Scientist: The target is a BON domain-containing protein from Marivivens: MAQRAWKMMRDGDALVYGRRFPARFDVSAQSSFPMLRRGRLAMQIRQDLWRELQSLRGFSPAIEVRTMDGGVIVRAGGSVDGRFPKSSTADRIQQLLDDPKKRVRWINNARLTEQTET

The starting binder is a nanobody: QVQLQESGGGLVQAGGSLRLSCAASGHTDALAYMGWFRQAPGKEREFVGAIIWFLRSTSYADSVKDRFTISRDNAKNTVYLEMNNLKPEDTAVYYCAATWSYRPLRPSASSYVYWGQGTQVTVSS

The two are predicted to dock like this:
């Protein structure tokens, strides 16, 4: 149980999901989303980010979800120990965030619940 | 997966105003940007302005700044282009476009995946 735990930390208007704190973004990409359950959204994106970058040694994923008027901005990425191809890694993260099938799934799994509809 | 339909084009006198609408349907929750482009006869398609779909942050081409405004109605999945102080040079087919790709401040048409069919705006003197 403890080895599967991830931490959610608040930083002003942002929610940060990761294992290393304070979170460091040696590499990242951004995207926008509707207003969603921020923790659920972060967990969904982190799973796919980890799979995308599982060959990147020393990578510790982090997801930041910042509340804005009308929706959220997500920063996905994390820290990397040592040298790595920063530009191509950032492109891979951006392509992940841009994948329309993944975006639909993440949104559906993080949609606000019934108590927010009333 | 997203369909876009423009409306509100027409003929208007110079100095007048016109409001275009772009209705989006389908998987609209996945969109990141909505933009407006225009194309005059014999010219290449030109960026007019864009909005980050859920955040109301907007950007505009210099030629239309302070005259055109982009807004969004969240309840209707509709984006508007309010055009004021229209000039004959604004005569064009206006297209709305959308993308799920978040590559900030990319006014290039190649960044957009979904396109409407266009609506004609004619500004007479």
């Amino acid at each position: 149980m403890a080895q599967r735990a991830w931490k959610m930390m608040r930083d002003g208007d942002a929610l940060v999901y990761g294992r290393r704190f304070p979170a460091r973004f040696d590499v990242s990409a951004q995207s926008s989303f509707p207003m969603l359950r921020r923790g659920r959204l972060a967990m969904q994106i982190r799973q796919d980010l980890w799979r995308e970058l599982q060959s990147l040694r020393g990578f510790s994923p982090a997801i930041e979800v910042r509340t804005m008027d009308g929706g959220v901005i997500v920063r996905a990425g994390g820290s990397v120990d040592g040298r790595f191809p920063k530009s191509s890694t950032a492109d891979r993260i951006q392509q992940l965030l841009d994948d329309p099938k993944k975006r639909v799934r993440w949104i559906n799994n993080a949609r606000l619940t019934e108590q927010t509809e009333t | 997966q997203v369909q876009l339909q423009e409306s509100g084009g027409g003929l208007v006198q110079a100095g007048g105003s016109l409001r275009l609408s772009c209705a989006a349907s389908g998987h609209t929750d996945a969109l990141a940007y909505m933009g407006w482009f225009r194309q005059a006869p014999g010219k290449e398609r030109e960026f007019v302005g864009a909005i980050i779909w859920f955040l109301r942050s907007t950007s505009y081409a210099d030629s239309v700044k302070d005259r055109f405004t982009i807004s969004r109605d969240n309840a209707k999945n509709t984006v508007y282009l309010e055009m004021n102080n229209l000039k004959p040079e604004d005569t064009a087919v206006y297209y709305c476009a959308a993308t799920w790709s978040y590559r900030p401040l990319r006014p290039s048409a190649s960044s957009y995946v979904y396109w409407g069919q266009g609506t004609q705006v004619t500004v007479s003197s």

Where does it sit?

Colleague: Across the target's strands, at Q30 to F33, M68 and I73, and a helical surface including D98, R103, V104 and I107. Numbering runs sequentially along each chain, without an antibody scheme. All structures and binding outcomes here are predicted, not measured.

Scientist: Binder Y102 lies against target Q30, S31 and S32, its backbone hydrogen-bonding to Q94 and D98. Binder L31 and I52 graze the target. Assume L31P, I52V and Y102L are introduced. Is binding predicted to drop?

Colleague: Yes, sharply, and no reliable pose emerges. Losing the ring or bending CDR1 with proline could be responsible.

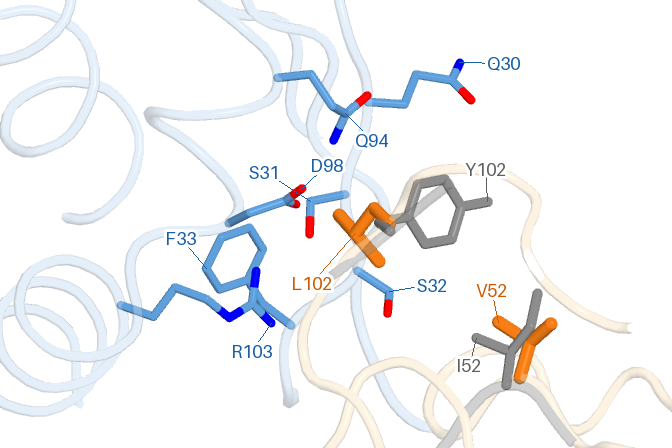
Y102L and I52V on the earlier pose, old side chains gray and new orange, with target Q30, S32 and D98 in blue. Throughout, dashed lines are the polar contacts of just the one model drawn; the text counts only contacts that most of the models share.

Scientist: Binder D29 pairs with target R111, F54 touches target F33 and P34, and L55 touches target M68, G71 and I73. Do D29I, F54T and L55N favour complex formation?

Colleague: It is strongly disfavoured in the prediction, with no dependable pose. Removing a salt bridge and two hydrophobic side chains probably costs too much.

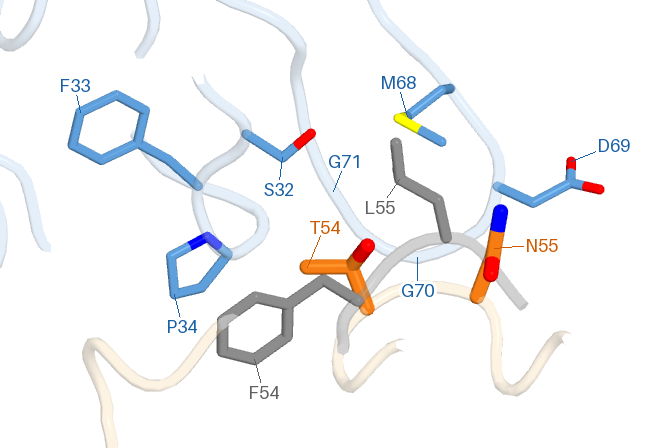
F54T and L55N beside target F33, P34 and M68.

Scientist: Suppose L55F alone goes in, where leucine meets target M68 and I73. An upgrade?

Colleague: No, a predicted downgrade. Placement becomes uncertain; perhaps the ring fits poorly in this version of the binder.

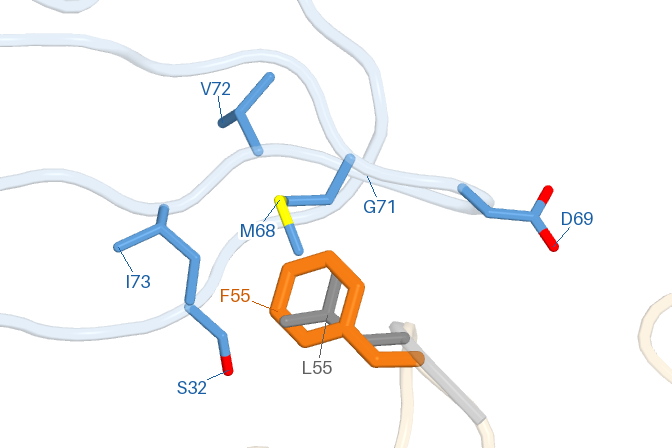
L55F beside target M68 and I73.

Scientist: Would you keep or drop F54Y, at the ring resting on target F33 and P34?

Colleague: Drop it; predicted binding suffers. There is no trustworthy pose to explain why a hydroxyl hurts here.

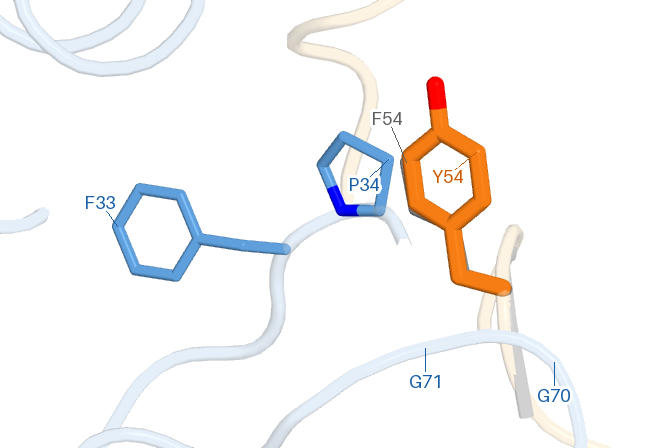
F54Y beside target F33 and P34.

Scientist: Binder A32 grazes target S32, L55 meets target M68 and I73, and W100 touches target P100 and bonds to D98's backbone. How does A32N with L55F and W100P rank?

Colleague: Above the start in predicted binding, so it becomes the baseline for further swaps. N32 hydrogen-bonds to target S31 and S32, and F55 adds target S32 and G70. Those gains may outweigh losing the tryptophan's hydrogen bond and binder R56's salt bridge to target D69, though no swap earns sole credit.

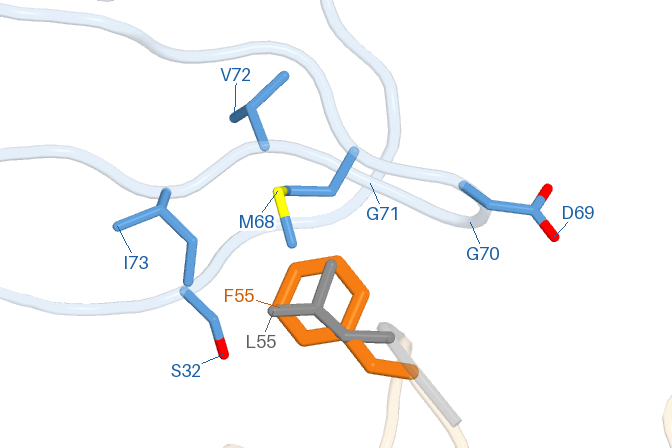
L55F among target S32, M68, G70 and I73.

Scientist: Binder A30 hydrogen-bonds through its backbone to target R103. Does A30I weaken binding?

Colleague: No, it greatly strengthens predicted binding and joins the baseline. Isoleucine keeps that bond and nestles against target P100, R103 and V104, probably filling a nonpolar patch that alanine leaves exposed.

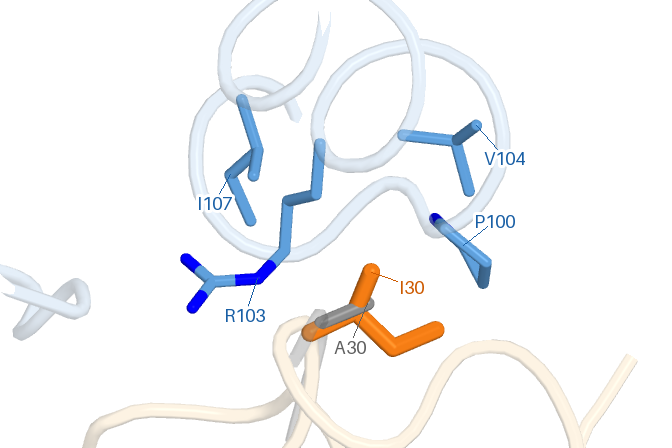
A30I beside target P100, R103 and V104.

Scientist: Binder N32 bonds to target S31 and S32, F55 touches target M68 and I73, and Y102 covers target Q30 to S32. With N32A, F55L and Y102F, is binding expected to drop?

Colleague: Yes, it's expected to drop. F102 adds target I73, but A32 loses the hydrogen bonds and L55 no longer reaches target S32. A looser hold on that strand is a plausible cause.

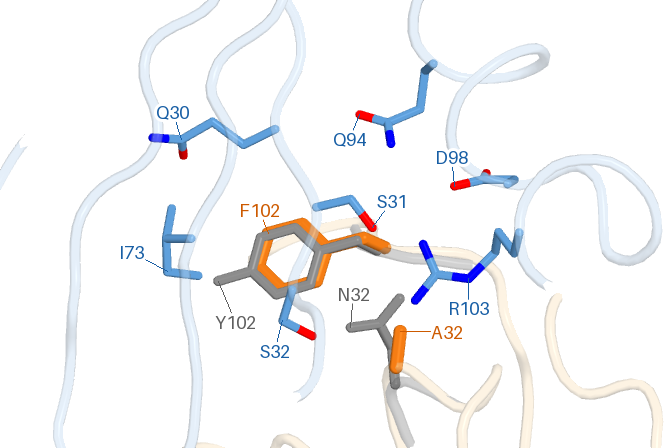
Y102F and N32A near target S31, S32 and I73.

Scientist: Binder I30 sits against target P100, R103 and V104. Is complex formation favoured or disfavoured by I30R?

Colleague: Heavily disfavoured, as modelled, without a settled pose. Arginine likely brings unwelcome positive charge to a nonpolar patch beside target R103.

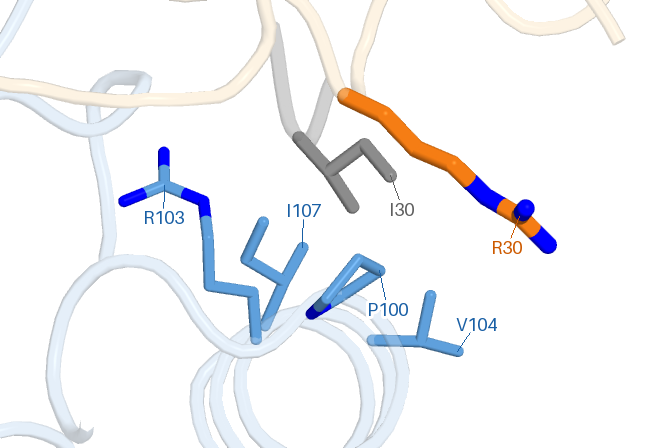
I30R near target R103 and V104.

Scientist: Binder I52 has no steady contact, F54 touches target S32 to P34, and Y102 covers target Q30 to S32. Would I52R, F54Y and Y102F be an upgrade?

Colleague: Yes, a predicted upgrade, and all three carry forward. R52 brushes target S32 and I73, Y54 keeps the same partners, and F102 gains target I73. That hydrophobic contact may help, but its share isn't isolated.

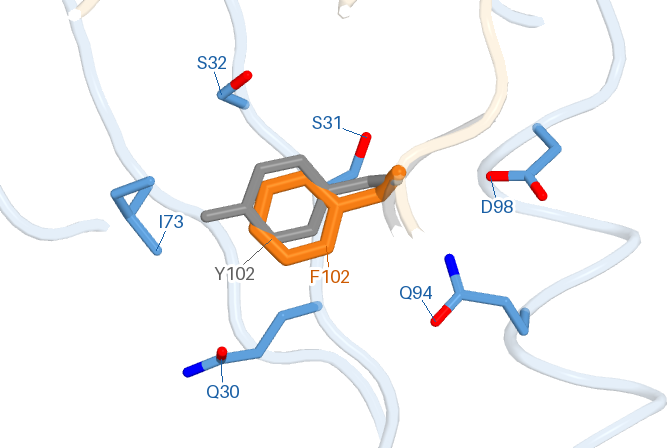
Y102F beside target Q30, S32 and I73.

Scientist: Binder I30 fills the helical patch, Y54 touches target S32 to P34, and S101 hydrogen-bonds to target D98. Keep or drop a design with I30F, Y54K and S101I?

Colleague: Drop it; computed binding suffers badly and the pose is unresolved. Phenylalanine may crowd the patch, lysine lacks the ring, and isoleucine cannot replace serine's hydroxyl.

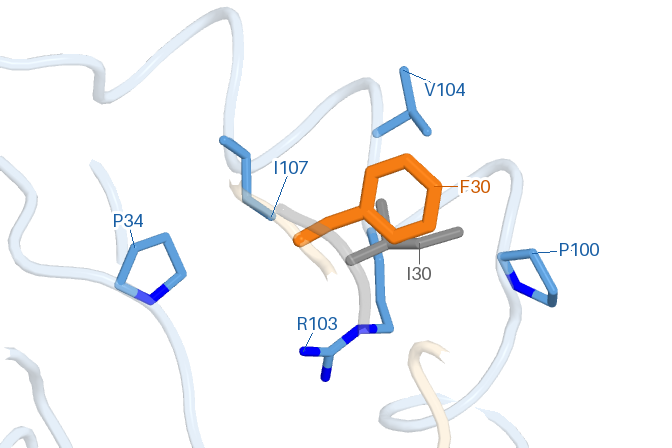
I30F near target P100, V104 and I107.

Scientist: Binder D29 pairs with target R111, I30 reaches target V104, and binder P100 touches the target's own P100. Where does D29I with I30A and P100F rank?

Colleague: Far below the baseline in predicted binding. F100 still touches target P100, and I29 meets target V104 and I107, but the salt bridge goes. A30 falls short of target V104, and binder F102 loses its backbone bond to target D98. These losses probably add up.

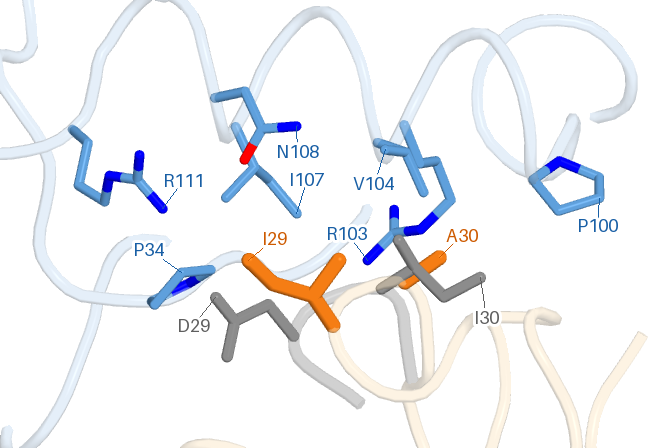
I30A and D29I near target V104, I107 and R111.

Scientist: Binder H27 touches target V104, binder P100 meets target P100, and F102 reaches target I73. Do H27N, P100K and F102Y weaken binding?

Colleague: Yes, predicted binding falls steeply, leaving no credible pose. Lysine may loosen CDR3, or the more polar residues may pack poorly.

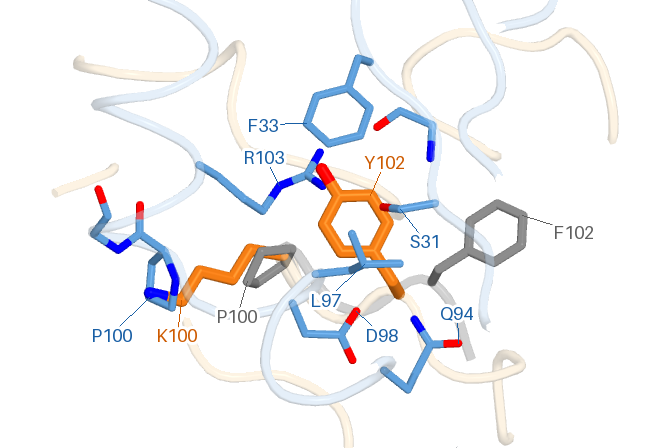
F102Y and P100K on the earlier pose, near target S32, D98 and P100.

Scientist: Binder D29 pairs with target R111, Y54 covers target S32 to P34, and F55 contacts target S32, M68 and I73. Assume D29E, Y54P and F55M. Does predicted binding drop?

Colleague: It does. E29 preserves the salt bridge, but P54 only skims the target, M55 retains just target M68 and I73, and binder N32 loses its bond to target S32's backbone. Thinner CDR2 packing is the likely cost.

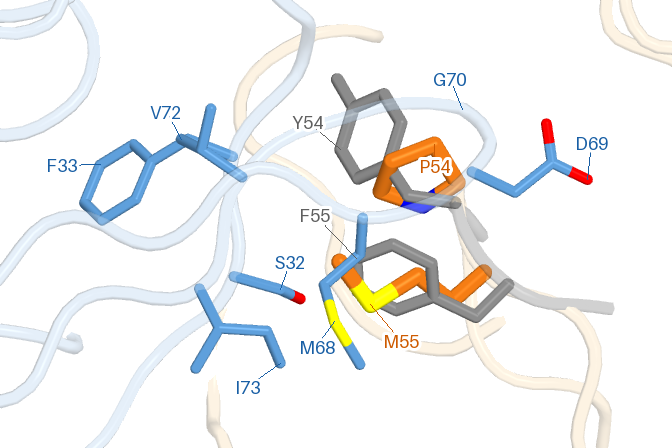
F55M and Y54P near target F33, M68 and I73.

Scientist: Binder I30 occupies the helical patch, N32 bonds to target S31 and S32, F55 meets target M68, and Y114 grazes target P100. Do I30M, N32D, F55L and Y114F favour the complex?

Colleague: They're predicted to disfavour it strongly, and no clear pose forms. One possible reason is that aspartate cannot donate hydrogen bonds as asparagine does.

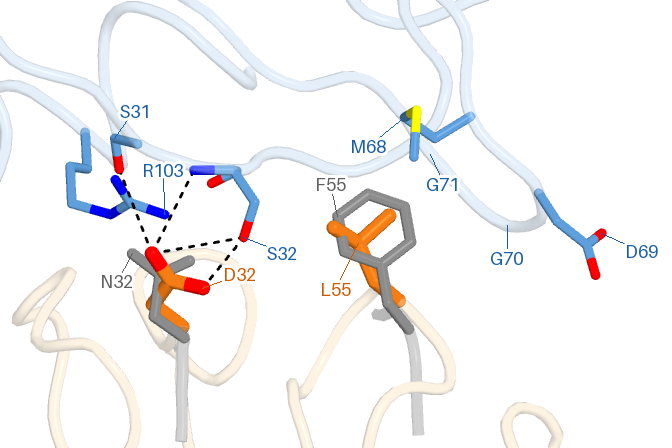
F55L and N32D near target S31, S32 and M68.

Scientist: Binder H27 touches target V104, D29 pairs with target R111, S101 bonds to target D98, and F102 covers the strands. Would H27Y, D29K, S101R and F102T be an upgrade?

Colleague: No, a large predicted downgrade. Y27 hydrogen-bonds to target N108, and T102 to target Q30, S31, Q94 and D98. Yet R101 merely rests against target D98, and the salt bridge and F102's packing vanish. The new polar contacts apparently cannot compensate.

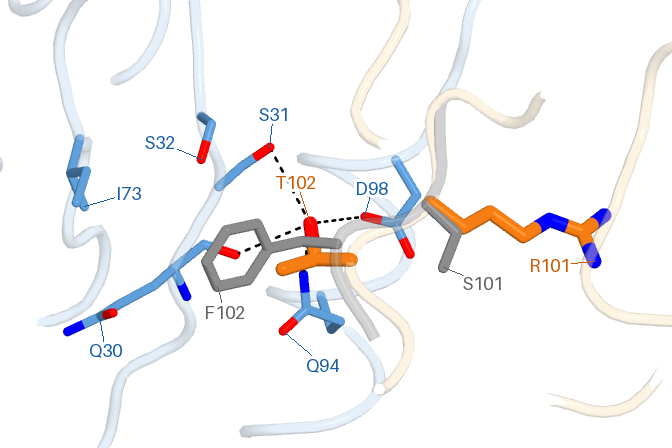
F102T and S101R near target S31, Q94 and D98.

Scientist: Binder I30 and S101 hold the helical surface, while N32 and F102 engage target S31 and S32. Keep or drop I30R, N32M, S101K and F102S?

Colleague: Drop them; modelled binding is much worse, with no convincing pose. I30R is damaging alone, and the others probably remove hydrogen bonds and ring packing.

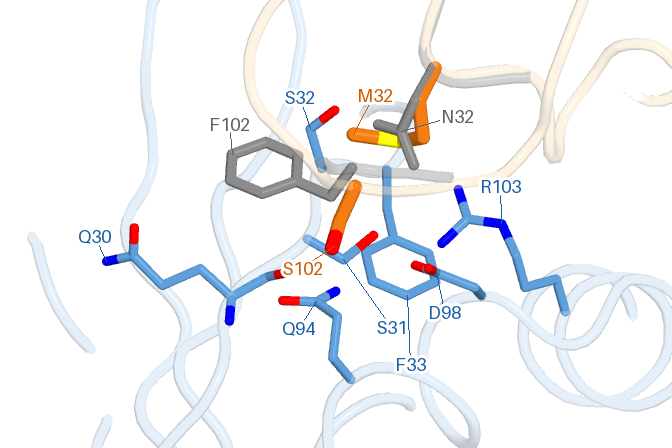
F102S and N32M on the earlier pose, near target S31, S32 and D98.

Scientist: Binder F55 touches target S32, M68, D69, G71 and I73; binder M34, R106 and P107 make no lasting contact. How does M34V with F55L, R106L and P107R rank?

Colleague: Above the baseline in predicted binding, so all four stay. L55 touches only target M68 and I73, the other three still lack steady contacts, and binder N32 loses its bond to target S32's backbone. The contacts don't explain this gain.

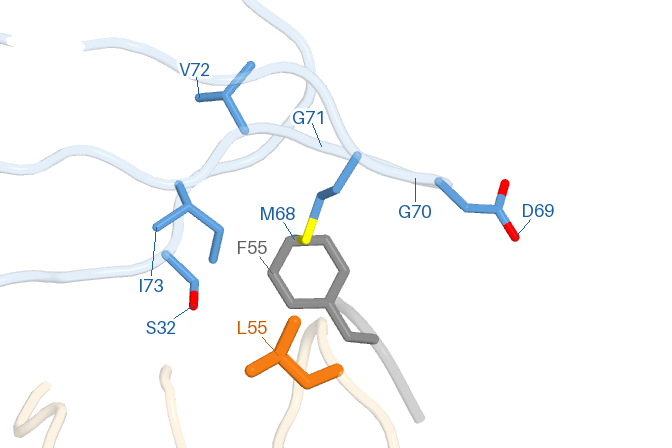
F55L beside target M68 and I73.

Scientist: Which design is best overall?

Colleague: That one, predicted to bind far better than the start. It carries A30I, A32N, M34V, I52R, F54Y, W100P, Y102F, R106L and P107R: QVQLQESGGGLVQAGGSLRLSCAASGHTDILNYVGWFRQAPGKEREFVGAIRWYLRSTSYADSVKDRFTISRDNAKNTVYLEMNNLKPEDTAVYYCAATPSFRPLLRSASSYVYWGQGTQVTVSS

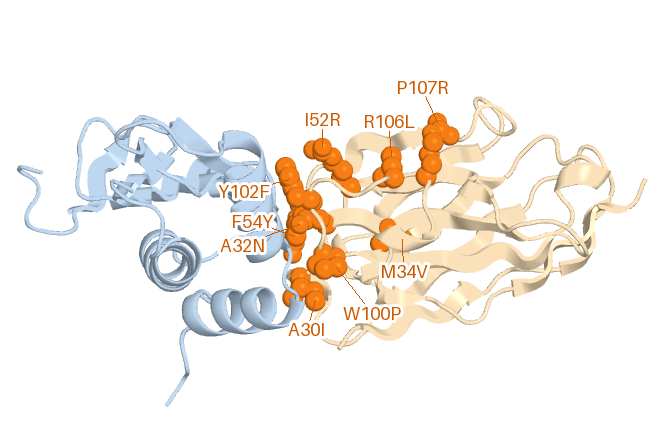
The final complex, target pale blue and binder pale orange, with side chains that differ from the start as orange spheres.

Scientist: What does this target want from a binder?

Colleague: The predictions most clearly favour isoleucine at binder position 30, against target P100, R103 and V104. They also favour an acid at 29 for target R111, asparagine at 32 for target S31, and serine at 101 for target D98. Along the strands, they favour rings at binder 54 and 102, with leucine or phenylalanine at 55 against target M68 and I73.

Most of these preferences come from combined swaps, and context matters: F54Y and L55F each lose alone yet appear in improved designs. The predictions argue against arginine at binder 30, and against giving up the salt bridge or the aromatic packing, even for extra hydrogen bonds.